# A nanobody against a HigA family antidote protein

The surface covered by this nanobody combined a stretch of the target's N-terminal loop with helical patches bearing glutamates and aromatic side chains. The target was a HigA family addiction module antidote protein from Aurantimonadaceae, possibly one domain of it. All structures and outcomes here were computed by structure prediction rather than measured, and real binding may differ.

Target sequence: MPSFARPIHPGEYLREEYLVPLGLSAGSLARRLSLPRTRIERIVKKEVGISSDTALRLGRYFGTRQQFWTNFQHAYELETGARTLAGELEAITPRSEEQGAA

Starting nanobody: EVQLVESGGGLVRAGGSLRLSCAASLRTLTSGGYAMGWFRQDPGKEREFVAAIFLRSGRASYPDSVKGRFTISKDNARNAVYLQMNNLKPEDTAVYYCAVTDDFLFTEETFLYWGQGTQVTVSS

Residues are numbered sequentially along each chain, not by an antibody scheme. Every replacement was made in the nanobody, and each design was compared with the parent sequence, meaning the best one so far.

## F54R + F104G + F106Y

The first design, F54R + F104G + F106Y, underperformed the starting sequence by a wide margin in silico. In CDR2, F54 had rested against target Y13 and E17. In CDR3, F104 had lain on target F68, N71, F72 and A75, while F106 only grazed target F4. The variant could not be placed reliably on the target. Lost aromatic packing was a plausible cause, but no single replacement could be blamed.

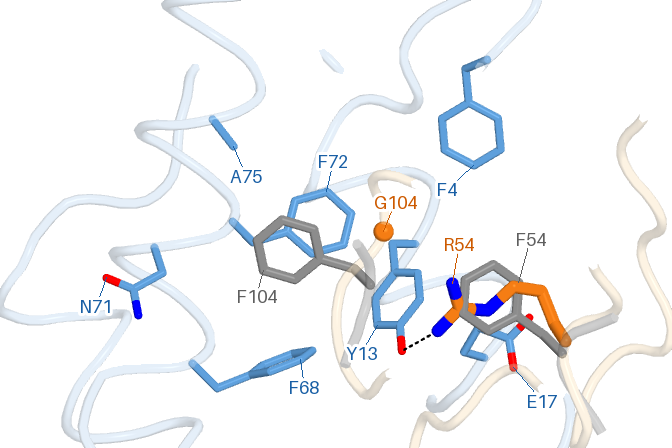
F104G and F54R are shown near target Y13, E17, F68 and F72, with old side chains gray, new ones orange and target residues blue. The close-ups each come from a single predicted structure, whose polar contacts are dashed; some don't hold up in repeat predictions, and the text doesn't count them.

## D102Y

On its own, D102Y was computed to be strongly unfavorable. The CDR3 aspartate had formed a salt bridge with target R65, and with tyrosine there, no convincing complex emerged. The site probably needed the negative charge, the small size, or both.

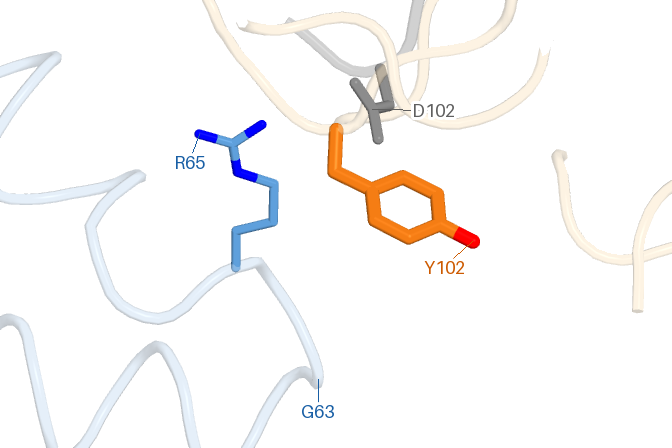
D102Y is shown with target G63 and R65.

## S57N + R59H + D103F

The combination S57N + R59H + D103F also fell far short in silico. In CDR2, S57 had touched target E16 and hydrogen-bonded to E17, while R59 packed on target I8 and paired with E12 and E16, despite lying near the like-charged R6. In CDR3, D103 had made a salt bridge to target R65. The variant's position was uncertain, and the separate effects could not be untangled. The starting sequence remained the parent.

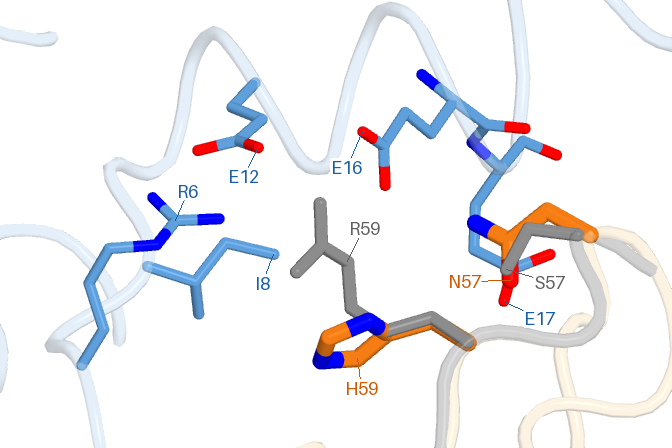
R59H and S57N are shown near target R6, I8, E12, E16 and E17, with the variant laid onto the earlier design's pose.

## S31R + R56N + F106L

S31R + R56N + F106L outperformed the parent sequence in silico and took its place. In CDR1, S31 had made no steady contact, whereas R31 hydrogen-bonded to the backbone of target G63. In CDR2, N56 kept what the arginine had done, packing on target E17 and P21 and hydrogen-bonding with E17. L106 brushed target S3 instead of F4. The new bond from R31 was the visible difference, but this design alone could not assign credit.

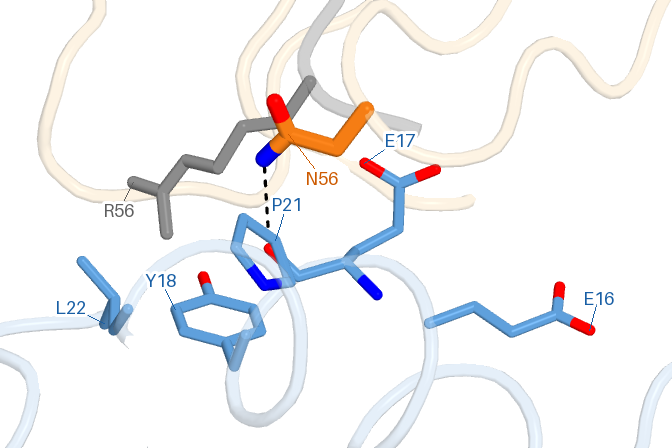
R56N is shown with target E16, E17, Y18, P21 and L22.

## R31S

Reverting with R31S left the computed outcome essentially unchanged. The bond to target G63 disappeared, and the serine only skimmed target L22. That bond therefore seemed dispensable, pointing to R56N, F106L or both as the source of the previous gain. The parent sequence kept R31.

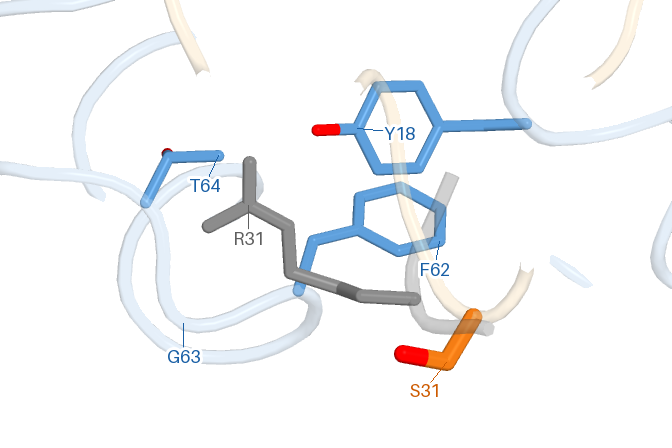
R31S is shown with target Y18, F62, G63 and T64.

## F104G

Made alone, F104G was computed to be highly unfavorable. In this parent, the phenylalanine lay against target Y13, F68, N71, F72 and A75, a largely aromatic, nonpolar patch. Glycine offered no side chain to cover it, and the prediction no longer settled on a pose. The ring appeared to be an anchor, and its removal may have been enough to explain the first design's result.

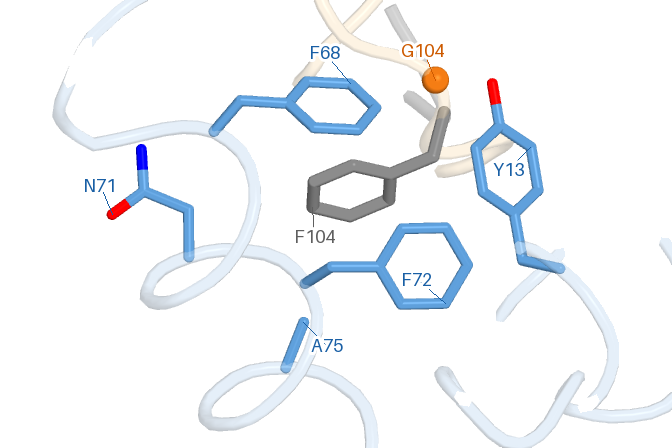
F104G is shown with target Y13, F68, N71, F72 and A75.

## D103W

D103W performed about as well as the parent sequence in silico and was not kept. The salt bridge to target R65 gave way to tryptophan packing on target R65, F68 and N71, and the nanobody's D102 gained packing on R65. A broad ring can lie against both arginine and aromatic side chains, which may have compensated for the lost charge pair.

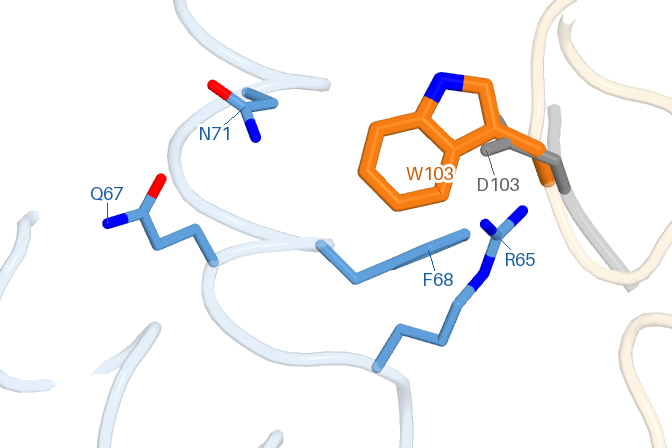
D103W is shown with target R65, Q67, F68 and N71.

## S57Y

With S57Y, the design outperformed its parent by a large margin in silico. The serine had reached only target E16 and E17. Tyrosine spread across target I8, E12, Y13, E16 and E17, keeping the backbone hydrogen bond to E17 and trading the serine's side-chain bond for one to E12. Its chemistry seemed to suit this mixed surface, with a ring for the nonpolar parts and a hydroxyl for the carboxylate.

Nearby contacts shifted too. The backbones of the nanobody's G33 and Y34 now bonded to target E17, G33 gave up a bond to target Y13, and F54 exchanged packing on E17 for I8. This design became the parent sequence.

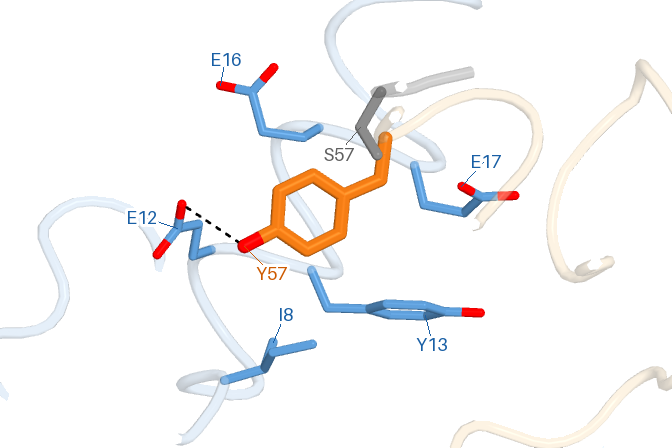
S57Y is shown with target I8, E12, Y13, E16 and E17.

## F104I

F104I underperformed the new parent in silico. Phenylalanine had covered target F68, N71, F72 and A75, whereas isoleucine held on to F72 and touched Y13. Hydrophobicity alone was apparently insufficient, since the shorter, branched side chain could not span the patch as a flat ring did.

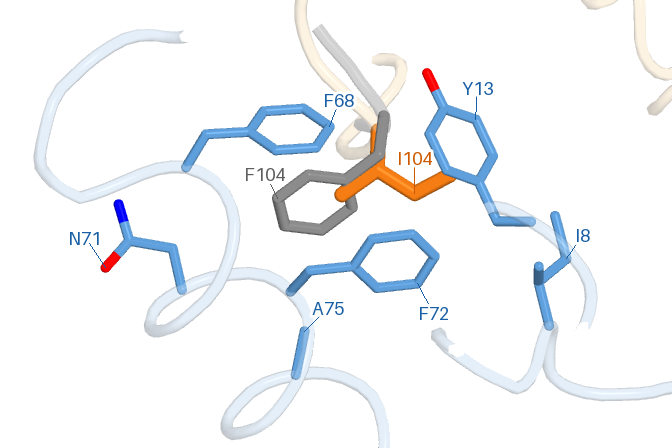
F104I is shown with target I8, Y13, F68, N71, F72 and A75.

## F104Y

For F104Y, the computed result was about level with the parent. Tyrosine preserved the packing on target F68, N71, F72 and A75 and added a hydrogen bond to the backbone of N71. The ring seemed to be what mattered, with the hydroxyl tolerated but bringing no clear benefit. F104 stayed.

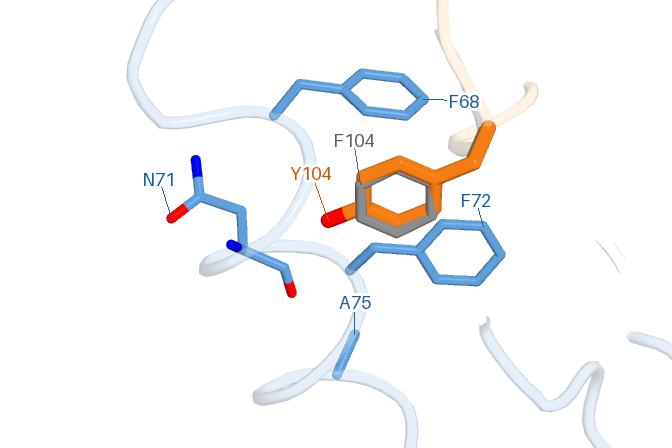
F104Y is shown with target F68, N71, F72 and A75.

## N56G

The replacement N56G was computed to be unfavorable. Glycine retained its backbone hydrogen bond to target E17, but lost the asparagine's bond to the E17 backbone and its packing on E17 and P21. The nanobody's F54 also slipped off target I8, and Y57 off target Y13. The asparagine may have helped seat the whole CDR2 loop.

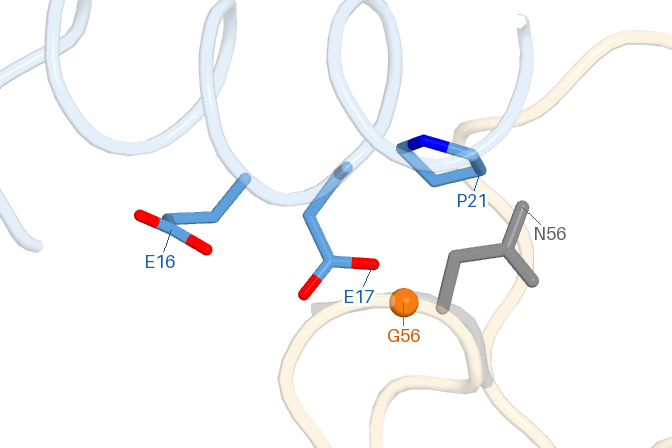
N56G is shown with target E16, E17 and P21.

## G33N

G33N, in CDR1, underperformed badly in silico. The glycine backbone had bonded to target E17, while asparagine instead packed on and hydrogen-bonded to target Y18. The nanobody's Y34 lost its own backbone bond to E17, and Y57 lost contact with target Y13. A side chain here probably kept CDR1 from approaching the glutamate closely, and the new contacts did not make up for it.

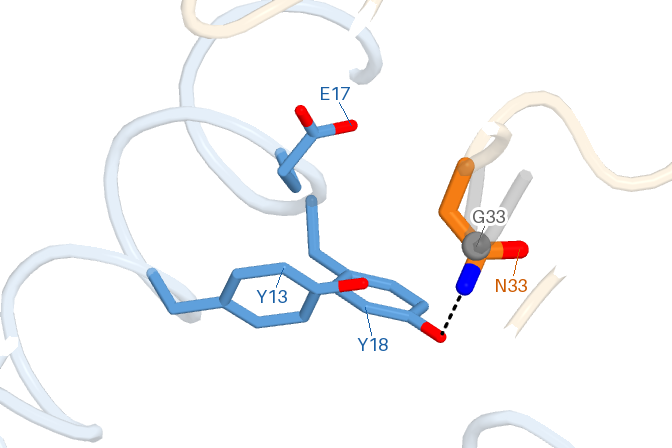
G33N is shown with target Y13, E17 and Y18.

## N56R

Restoring the original arginine with N56R was computed to be markedly unfavorable. It still packed on target E17 and P21 and bonded to E17 through its backbone, but the side-chain bond to the E17 backbone was gone. Arginine had made that bond in the starting design, so it may have fitted differently beside Y57. The contacts did not fully explain so large a drop, though the result supported a role for R56N in the earlier gain.

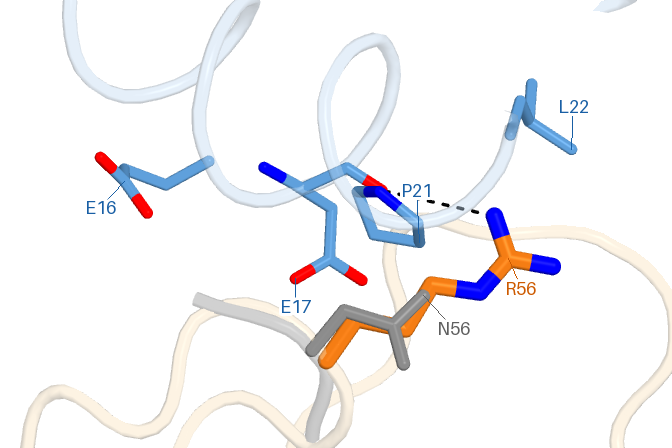
N56R is shown with target E16, E17, P21 and L22.

## T107I

T107I made no appreciable difference in silico. This CDR3 threonine had packed on target M1, and isoleucine made no lasting contact. A chain terminus is often mobile, so touching it was probably worth little.

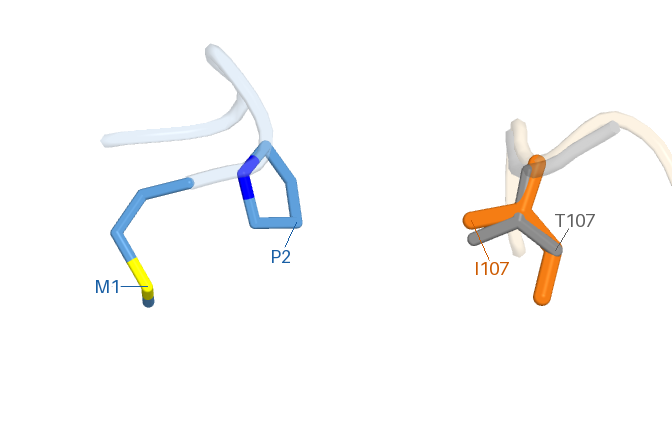
T107I is shown with target M1 and P2.

## T107G

The computed effect of T107G was likewise neutral. Packing on target M1 was lost, the glycine just grazed target P2, and the nanobody's L106 settled against P2. Since both a nonpolar side chain and none at all were tolerated, the position looked peripheral. The parent kept T107.

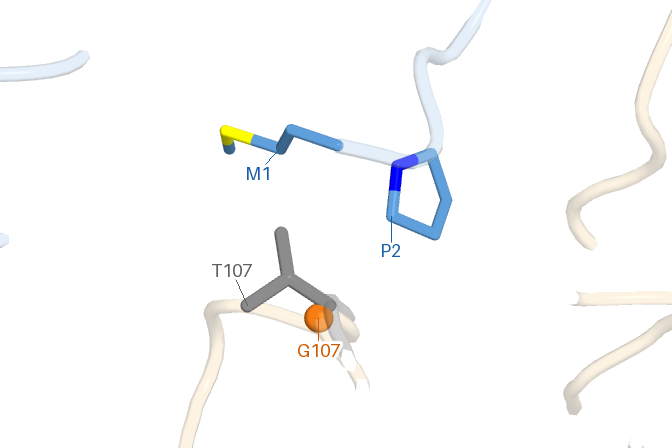
T107G is shown with target M1 and P2.

## N56Y

The N56Y design greatly underperformed the parent sequence in silico. Tyrosine kept the backbone bond to target E17 and the packing on E17 and P21, but lacked asparagine's bond to the E17 backbone. The nanobody's Y57 lost its packing on target Y13, and R59 its packing on target R6. Glycine, arginine and tyrosine had all given up the same bond in this parent, suggesting that a compact polar side chain fitted best.

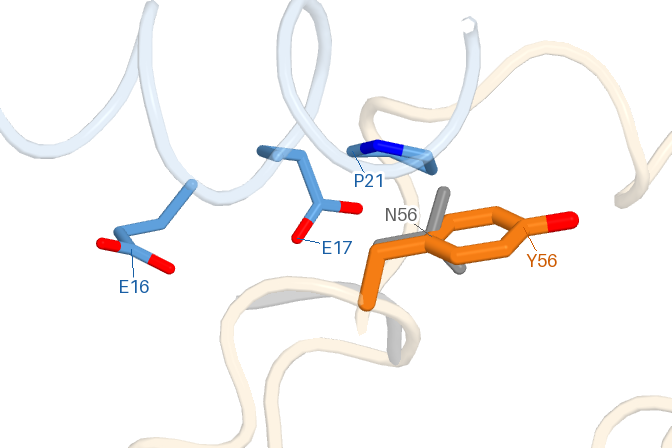
N56Y is shown with target E16, E17 and P21.

## G32L + R59Q + D102Y

Together, G32L + R59Q + D102Y were computed to be very unfavorable, and no dependable pose was found. In the parent, G32 of CDR1 had lightly touched target E17 and Y18. R59 had packed on target R6 and I8 and bonded to the R6 backbone, while D102 paired with target R65. D102Y had already been damaging alone in the starting sequence, so little could be concluded about the other replacements.

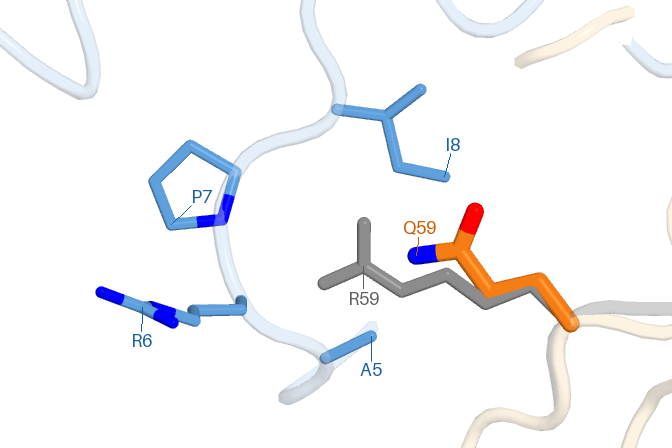
R59Q is shown near target A5, R6, P7 and I8, with the variant laid onto the earlier design's pose.

## D103P

D103P fell far below the parent sequence in silico. The aspartate had formed a salt bridge with target R65, and the proline variant had no well-defined placement. Charge loss alone was an unlikely explanation, because tryptophan had been tolerated in an earlier parent. Proline offered neither charge nor a broad packing face, and its rigid backbone may have distorted CDR3 between D102 and F104.

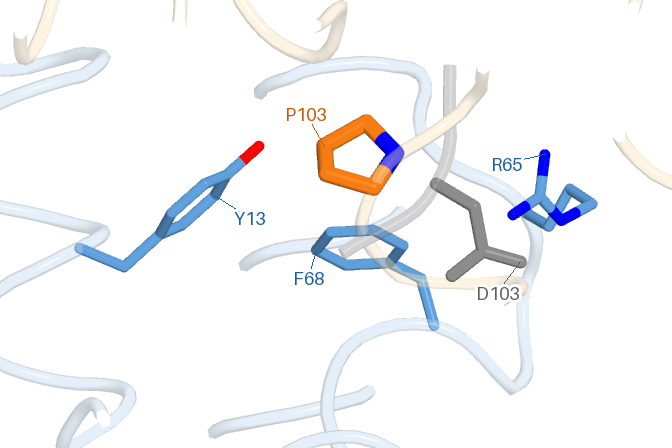
D103P is shown near target Y13, R65 and F68, with the variant laid onto the earlier design's pose.

## The overall best design

The best design carried S31R + R56N + S57Y + F106L. It far outperformed the starting sequence in silico, although its predicted interface was only moderately confident.

Final sequence: EVQLVESGGGLVRAGGSLRLSCAASLRTLTRGGYAMGWFRQDPGKEREFVAAIFLNYGRASYPDSVKGRFTISKDNARNAVYLQMNNLKPEDTAVYYCAVTDDFLLTEETFLYWGQGTQVTVSS

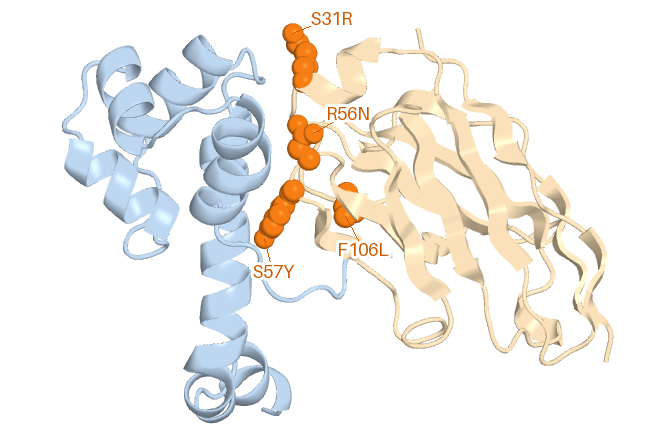
The whole final complex is shown with the target pale blue, the nanobody pale orange and side chains that differ from the start as orange spheres.

## What this target wanted from a binder

Around target E17, the predictions favored close backbone hydrogen bonding from nanobody positions 33, 34, 56 and 57. They preferred glycine at 33, a compact asparagine at 56, and a tyrosine at 57 that covered target I8 and Y13 while bonding to E12. The nanobody's F54 and R59 packed alongside, though neither was tested alone.

In CDR3, they favored phenylalanine or tyrosine at 104 for the patch around target F68 and F72, and aspartate at 102 facing target R65. Position 103 accepted either a salt-bridging aspartate or a packing tryptophan, while 31 and 107 appeared permissive.

The replacements to avoid, by these predictions, were asparagine at 33, glycine or the bulky arginine and tyrosine at 56, tyrosine at 102, proline at 103, and loss of the aromatic ring at 104.